# Editing a nanobody against UPF0102 protein Mnod_0024

The target is UPF0102 protein Mnod_0024 from Methylobacterium nodulans.

Target sequence: MTRTDDPAARRRRATYLRGHGAERLALLALLLKGYRPLARRFAAAGGEIDLVMRRGSVIAFVEVKARPTLDAAAAAIDARKRRAFSRAARAWIARHPWSAGLTLRADAVFVAPRRWPRHLVSAFDLEPS

Starting nanobody, numbered sequentially rather than by an antibody scheme: EVQLVESGGGVVQPGGSLRLSCAASGFTFGIKGMYWYRQAAGIERELIAAITNDGFTDYVDSVKGRFTISRDNSENTMYLQMNSLRAEDTGLYYCARLLTLRPSANQATYKLSWGQGTLVTVSS

The predicted pose of the binder on its target:
């Protein structure tokens, strides 16, 4: 059986590795700060959260953003994406009622080539209900 | 005062269907996500379905394809259509809403507000 190099499969693999690479660096940076992972690539309610992390009494819902430079890191997350992210966060919370009383936060981690990831605590507010 | 009142529970044979309703009052229903939980004897309450104010739905694996959550914002009512019921679906069914508490701009916690529950019994 001949091995087949499907261009679409190669492209998907390359895209996965680039996204996975930024996520791996973000995860490493957060682990070194004492965060532990609760979920990765959590998808629900039409939204997705790259990392759900916990440190002590805080649960951080994390968006990982790959950028050409960290100078572009201040770009705002548009309202539609914030709503989708918030829907996914609420879905996670509803599945984990033990998290009642913990502090909930939406963070961003910016990843650029040859730069250590920049962790922005409370990068945006979680949309209420 | 917030009130959530479940109804539609009853006794049904395995494979049967029931439709639960949750009538809501005391808050702006159309802007809130709503949830169904269930509690079997000796087990903690578990989420089974969720619906956002703009219609996105989510289900736990054990009910996917059998249960459908829906809402009618003009009637302030949420529904749970339960098909292909099994003995393990027996329990007390609660509707709930998630209240997000924001003591400061960058800090949130939450609590769940519950109804009284409606009993579903699946038996021969």
């Amino acid at each position: 059986m001949t091995r087949t190099d499907d261009p679409a499969a190669r492209r998907r693999r390359a895209t996965y590795l680039r996204g996975h690479g930024a996520e791996r660096l973000a995860l490493l940076a957060l682990l070194l700060k004492g965060y532990r992972p609760l979920a990765r690539r959590f998808a629900a309610a039409g939204g997705e959260i790259d990392l759900v992390m916990r440190r002590g009494s805080v649960i951080a819902f994390v968006e990982v953003k790959a950028r050409p430079t960290l100078d572009a890191a201040a770009a705002a997350i548009d309202a539609r994406k914030r709503r989708a992210f918030s829907r996914a966060a609420r879905a996670w919370i509803a599945r984990h009622p033990w998290s009642a009383g913990l502090t909930l936060r939406a963070d961003a981690v910016f990843v650029a080539p040859r730069r250590w990831p920049r962790h922005l605590v409370s990068a945006f507010d979680l949309e209420p209900s | 005062e917030v009130q959530l009142v479940e109804s539609g529970g009853g006794v049904v044979q395995p494979g049967g269907s029931l439709r639960l309703s949750c009538a809501a009052s005391g808050f702006t229903f159309g802007i809130k996500g709503m949830y169904w939980y269930r509690q079997a004897a000796g087990i903690e309450r578990e989420l089974i379905a969720a619906i956002t104010n703009d219609g996105f739905t989510d289900y736990v694996d054990s009910v996917k394809g059998r249960f459908t959550i829906s809402r009618d914002n003009s009637e302030n009512t949420m529904y749970l259509q339960m098909n292909s019921l099994r003995a393990e679906d027996t329990g007390l069914y609660y509707c709930a809403r998630l209240l997000t508490l924001r003591p400061s701009a960058n800090q949130a916690t939450y609590k769940l507000s519950w109804g009284q529950g409606t009993l579903v019994t699946v038996s021969s």

Every structure and outcome here is a computed view of the interface, with nothing measured at the bench.

## Y110H

The nanobody's Y110, in CDR3, rests against target I93, S99 and A100, and hydrogen-bonds to S99 and the backbone of H96, P97 and A100. Histidine here is predicted to diminish binding sharply.

The mutant cannot be placed reliably on the target, so there are no new contacts to read. The starting design probably depends on tyrosine's mix of packing and hydrogen bonding, and it remains the current lead.

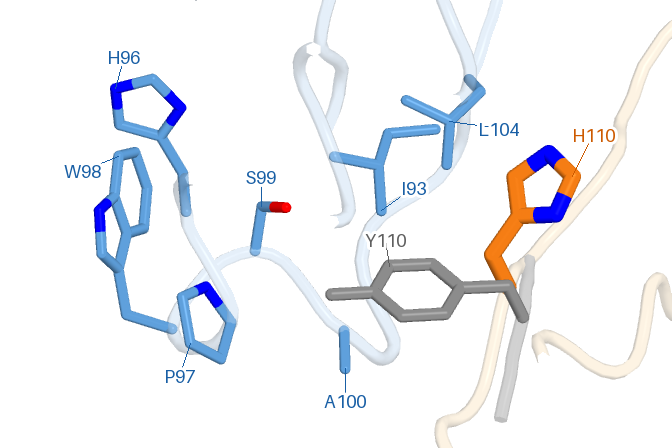
Y110H, with the old side chain in gray, the new one in orange and target residues including I93, S99 and A100 in blue. The close-ups each come from a single predicted structure, whose polar contacts are dashed; some don't hold up in repeat predictions, and the text doesn't count them.

## Y35F+T52E+Y110K

This mutant changes Y110 along with CDR1's Y35, which touches target A94, and CDR2's T52, which touches target R87. Together, the edits are predicted to greatly diminish binding.

Again, no trustworthy binding mode emerges. Losing Y110 is a reasonable suspect, but its effect cannot be separated from the other two.

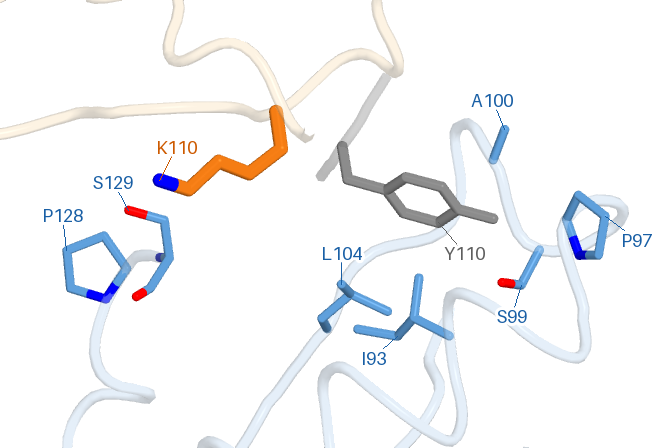
Y110K overlaid on the earlier design's pose, near target I93, S99, A100 and L104.

## K32Q+Q107N+Y110S

K32 in CDR1 only grazes target S129, Q107 in CDR3 lies against target T103, and Y110 holds the target loop around S99. Replacing all three is predicted to diminish binding.

The complex is too uncertain to interpret, though serine is presumably too small to fill tyrosine's space. None of these edits is kept.

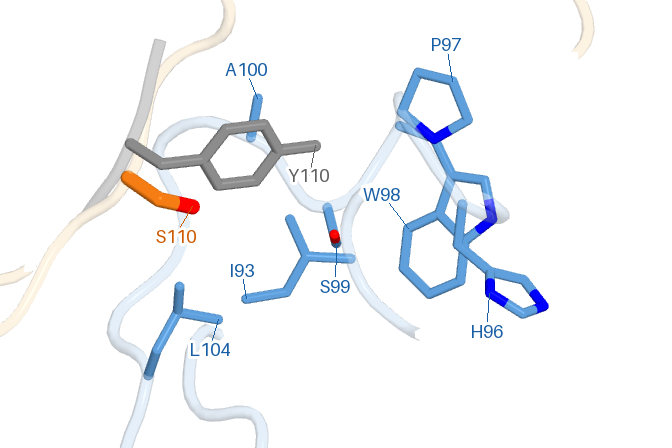
Y110S beside target I93, L104 and the stretch from H96 to A100.

## G33D

G33 in CDR1 has no side chain and makes only glancing contact with target S129. Aspartate is predicted to boost binding, making this mutant the current lead.

D33 forms a salt bridge with target R90, and both packs against and hydrogen-bonds to target S129. Pairing a carboxylate with a nearby arginine likely outweighs the loss of Y110's hydrogen bond to the target P97 backbone.

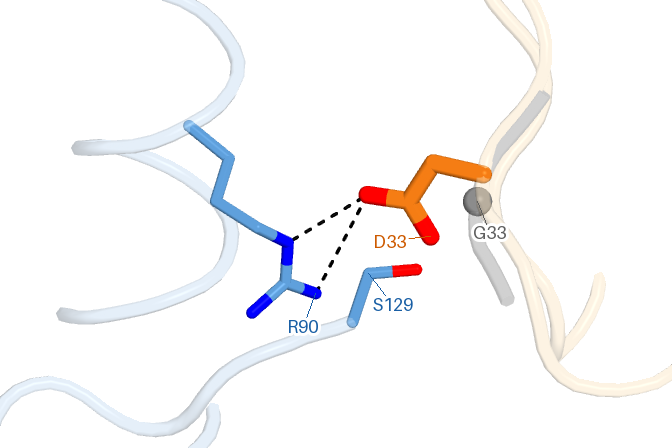
G33D with target R90 and S129.

## T100L+N106R

Both edits are in CDR3, where T100 touches target P128 and N106 touches target S122. The pair is predicted to boost binding, and both join the current lead.

L100 keeps P128 and also reaches target R90. R106 lies along target S122 and F124, hydrogen-bonds to S122 and the A123 backbone, and forms a salt bridge with D125. Y110 also regains its bond to target P97. The longer side chains seem to cover more surface, though neither edit can be credited alone.

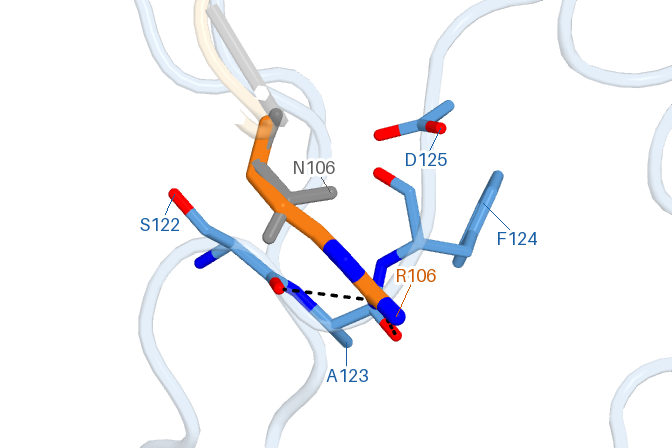
N106R alongside target S122, A123, F124 and D125.

## D58S+R102Y

D58 in CDR2 forms a salt bridge with target R95. R102 in CDR3 leans on target D125 and hydrogen-bonds to the backbone of target L126. This mutant is predicted to diminish binding and is dropped.

Y102 preserves the arginine's contacts, whereas S58 hardly reaches R95, and the nanobody's T52 slips off target R87. The missing salt bridge is the likelier cause.

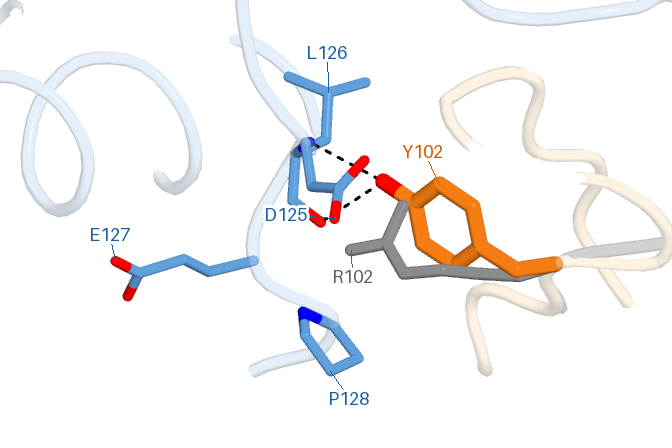
R102Y near target D125, L126, E127 and P128.

## F56Y+R102L+Q107L

F56 in CDR2 covers target A45, G46 and R87. In CDR3, R102 meets target D125 and L126, while Q107 meets target T103 and R105. Compared with the current lead, the combination is predicted to diminish binding.

Y56 and L107 retain their partners, but L102 makes no lasting contact, and the nanobody's K32 comes off target S129. Losing the hold at position 102 is a plausible explanation.

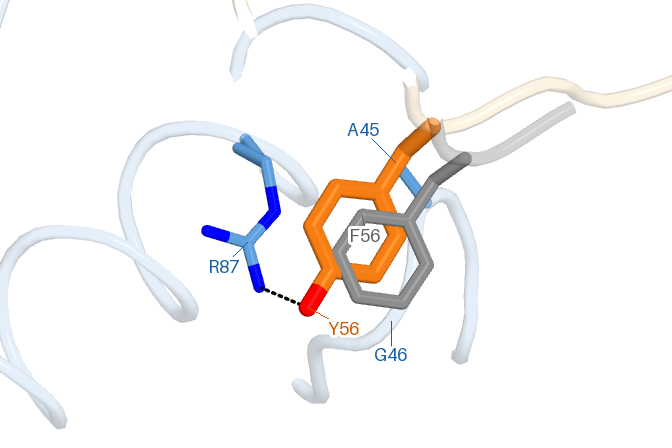
F56Y against target A45, G46 and R87.

## L100Y+R102S+Y110L

Within CDR3, L100 contacts target R90 and P128, R102 contacts target D125 and L126, and Y110 sits among target I93, S99, A100 and L104. These edits are predicted to diminish binding, so the current lead stands.

Y100 keeps only P128, and S102 has no stable partner. L110 still touches I93 and L104 and makes a backbone hydrogen bond with target G101, but lacks tyrosine's polar contacts. Some packing gained elsewhere apparently fails to compensate.

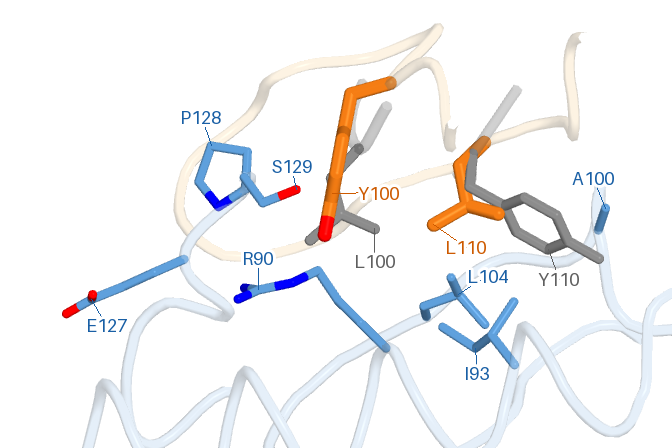
Y110L and L100Y among target residues including R90, I93, L104 and P128.

## D58S

This time the nanobody's D58, the salt-bridge partner of target R95, changes alone. Serine is predicted to diminish binding, and aspartate stays.

As before, S58 scarcely meets R95 and T52 loses target R87. This edit is enough to do harm without R102Y, probably because a short, neutral side chain cannot replace the charge pair.

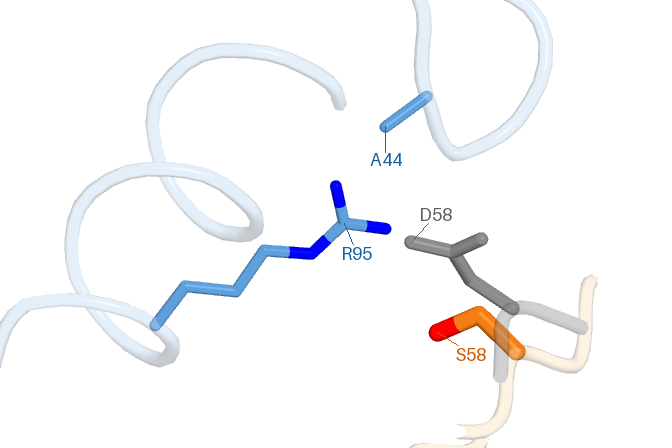
D58S with target A44 and R95.

## F56W

The nanobody's F56 lies over target A45, G46 and R87. Enlarging it to tryptophan is predicted to leave binding about the same, so the edit is not adopted.

W56 covers the same residues, while K32 loses its contact with target S129. The larger ring seems to find nothing extra to grip.

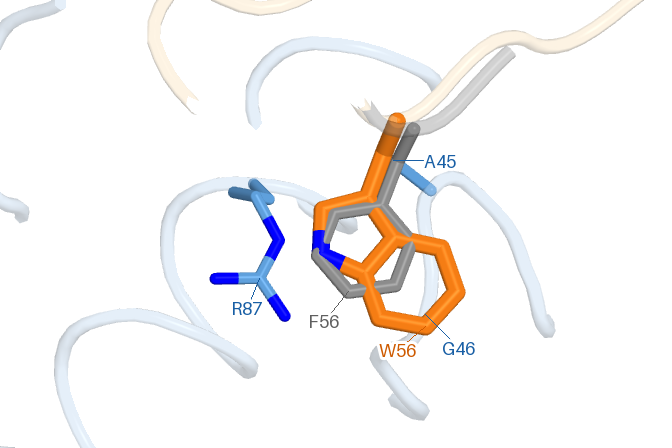
F56W over target A45, G46 and R87.

## D54N+L98Y

D54 in CDR2 forms a salt bridge with target R87, and L98 in CDR3 nestles against target I93 and A94. Changing both is predicted to diminish binding relative to the current lead.

Neutral N54 only brushes R87, and Y98 contacts target R90 in place of I93 and A94. The lost charge pair, the lost hydrophobic fit or both could be responsible.

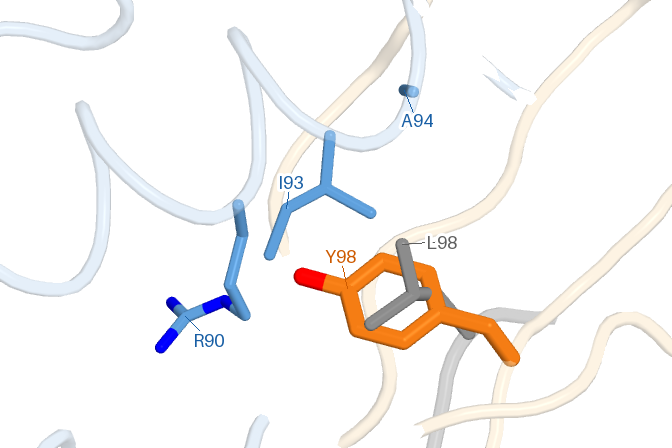
L98Y beside target R90, I93 and A94.

## P103K

P103 in CDR3 has no consistent contact with the target. A lysine there is predicted to boost binding and enters the current lead.

K103 hydrogen-bonds to target T103, and R106 gains a backbone hydrogen bond to target D125, although K32 lets go of target S129 and R102 loses its bond to target L126. The new bonds may explain the gain, and removing proline may also let the loop settle differently.

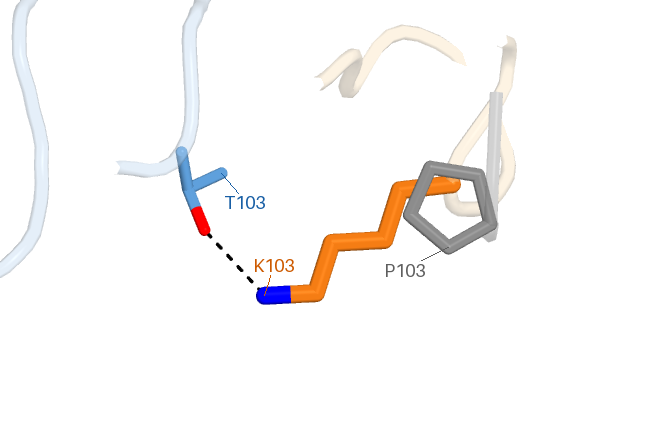
The nanobody's P103K with the target's T103.

## F56Y

Tyrosine now replaces the nanobody's F56 on its own, adding a hydroxyl to the ring that meets target A45, G46 and R87. Predicted binding is essentially unchanged, and the current lead keeps phenylalanine.

Y56 has the same partners. Taken with the tryptophan result, this suggests that an aromatic face suffices, whichever residue supplies it.

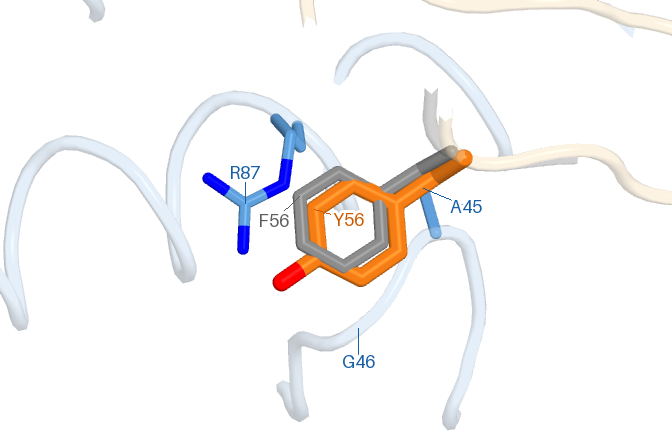
F56Y next to target A45, G46 and R87.

## N53S

N53 in CDR2 just skims target S129. Shortening it to serine is predicted to make little difference, and the edit is not carried forward.

S53 has no steady partner on the target. There was probably little interaction to lose.

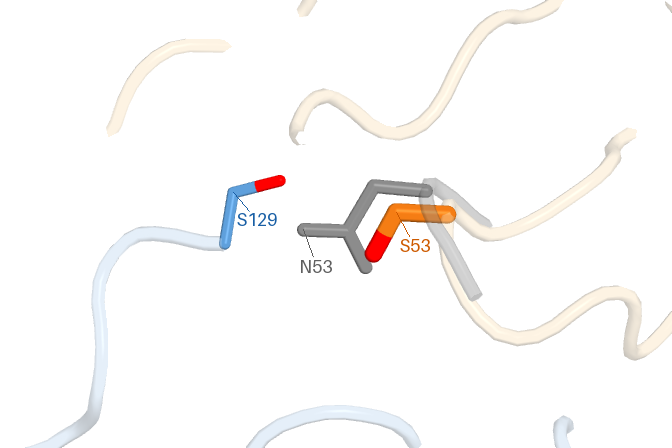
N53S near target S129.

## Q107E+A108V+Y110H

In CDR3, Q107 touches target T103 and R105, and A108 pairs backbone to backbone with target L104. Y110 packs among target I93, S99, A100 and L104 and hydrogen-bonds to the loop around S99. The mutant is predicted to boost binding, and all three edits pass into the current lead.

E107 keeps its partners and puts a negative charge near R105, though no salt bridge appears. V108 retains the backbone pairing and adds packing against L104. H110 keeps tyrosine's packing partners, adds target P97, and hydrogen-bonds to S99 and the A100 backbone.

Y110H alone is predicted to be very costly in the starting design, so its effect seems to depend on context. The accompanying or earlier edits may support the loop, and histidine itself need not be the source of the gain.

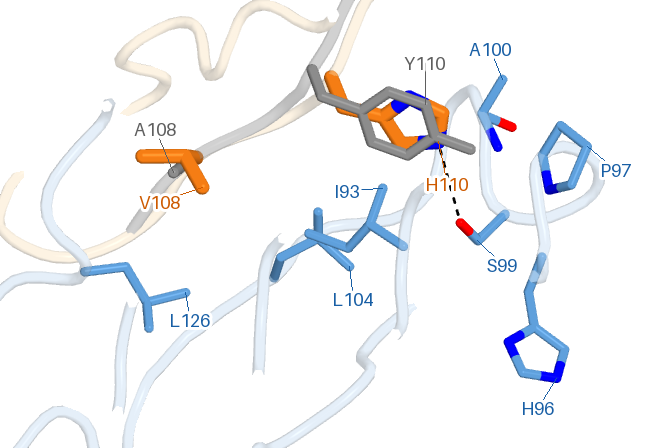
Y110H and A108V among target residues including I93, P97, S99, A100 and L104.

## R106Q+T109M

The nanobody's R106 stretches along target S122 to D125, while T109, also in CDR3, lightly touches target L102 and L104. The pair is predicted to diminish binding severely and is discarded.

Q106 holds only S122, M109 meets target G101, and E107 loses target R105. The shrunken footprint at position 106 probably matters most, since asparagine there also touches only S122, but methionine may contribute.

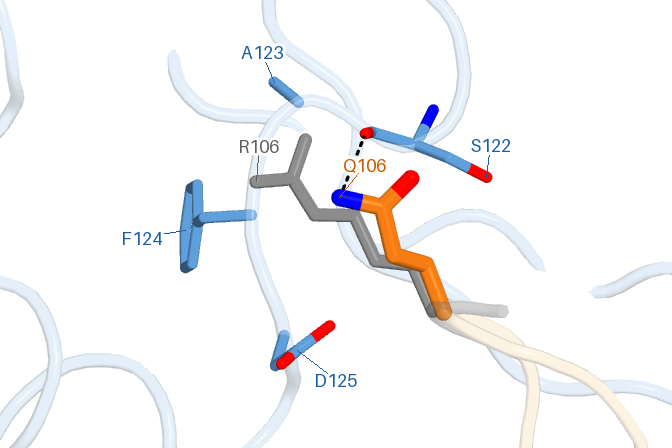
R106Q beside target S122, A123, F124 and D125.

## N53K+L100V

The nanobody's N53 is at the fringe of target S129, and L100 rests on target R90 and P128. These edits are predicted to diminish binding, leaving the current lead in place.

V100 keeps both partners and adds a backbone hydrogen bond with S129, but K53 brings a positive charge close to R90. Repulsion is a likely cause, especially as neutral serine is tolerated here. R106 and E107 also lose packing against target D125 and R105, respectively.

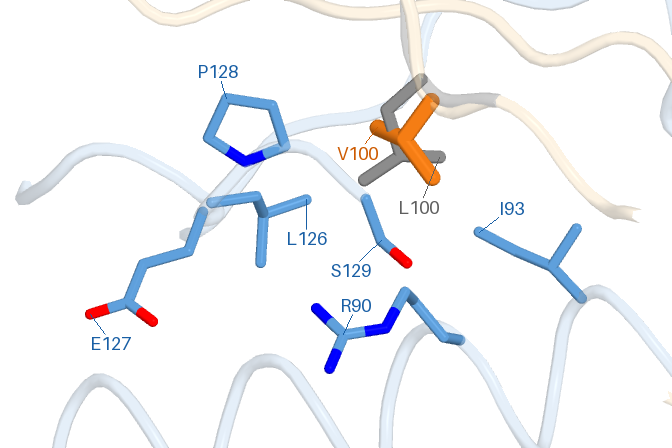
L100V with target residues including R90, P128 and S129.

## E107W

E107 in CDR3 sits against the target strand residues T103 and R105. Tryptophan is predicted to diminish binding by a wide margin.

W107 keeps those partners, reaches target V58 and hydrogen-bonds to target S122, while K103 and H110 lose packing against target T103 and P97, respectively. The contacts do not readily explain so large a drop. Added bulk or the lost negative charge may be involved.

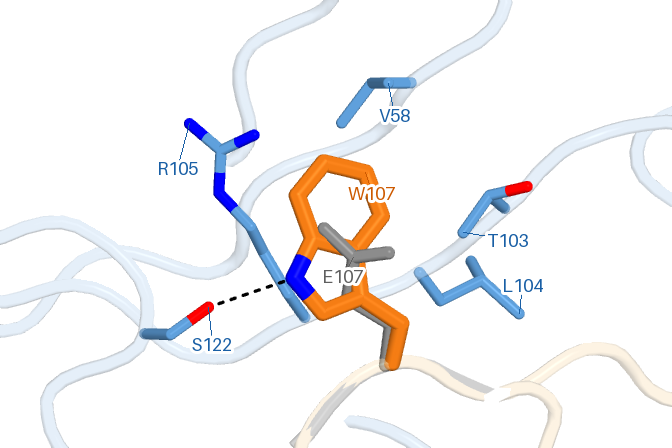
E107W amid target V58, T103, L104, R105 and S122.

## The best design and what this target favors

The best design carries G33D+T100L+P103K+N106R+Q107E+A108V+Y110H. Together these edits are predicted to boost binding greatly over the start, with a confidently modelled interface.

Final sequence: EVQLVESGGGVVQPGGSLRLSCAASGFTFGIKDMYWYRQAAGIERELIAAITNDGFTDYVDSVKGRFTISRDNSENTMYLQMNSLRAEDTGLYYCARLLLLRKSAREVTHKLSWGQGTLVTVSS

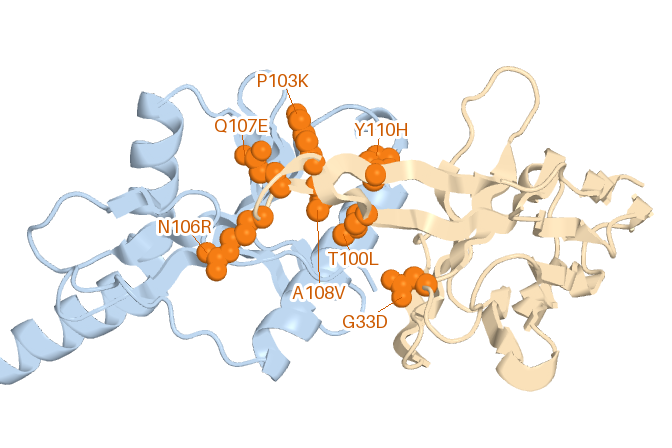
The whole final complex, with the target in pale blue, the nanobody in pale orange and side chains that differ from the start as orange spheres.

The predictions favor acidic residues facing the target's arginine-rich helix: nanobody D33 for target R90, D54 for R83 and R87, and D58 for R95. Around these, the nanobody keeps an aromatic ring at 56 and leucines at 98 and 100, while Y35, Y37 and L47 meet target A94.

Along CDR3, the favored set is a hydrogen-bonding lysine at 103, a long arginine at 106, glutamate at 107 and a valine at 108 that pairs with the target strand at L104. Position 110 appears to need a ring that also hydrogen-bonds: tyrosine, or histidine in a supportive background.

The predictions argue against neutralizing the salt-bridging aspartates, adding positive charge near target R90, shortening R106 or putting tryptophan at 107. Every mutant with a non-aromatic residue at 110 is also predicted to diminish binding, though each carries other edits too.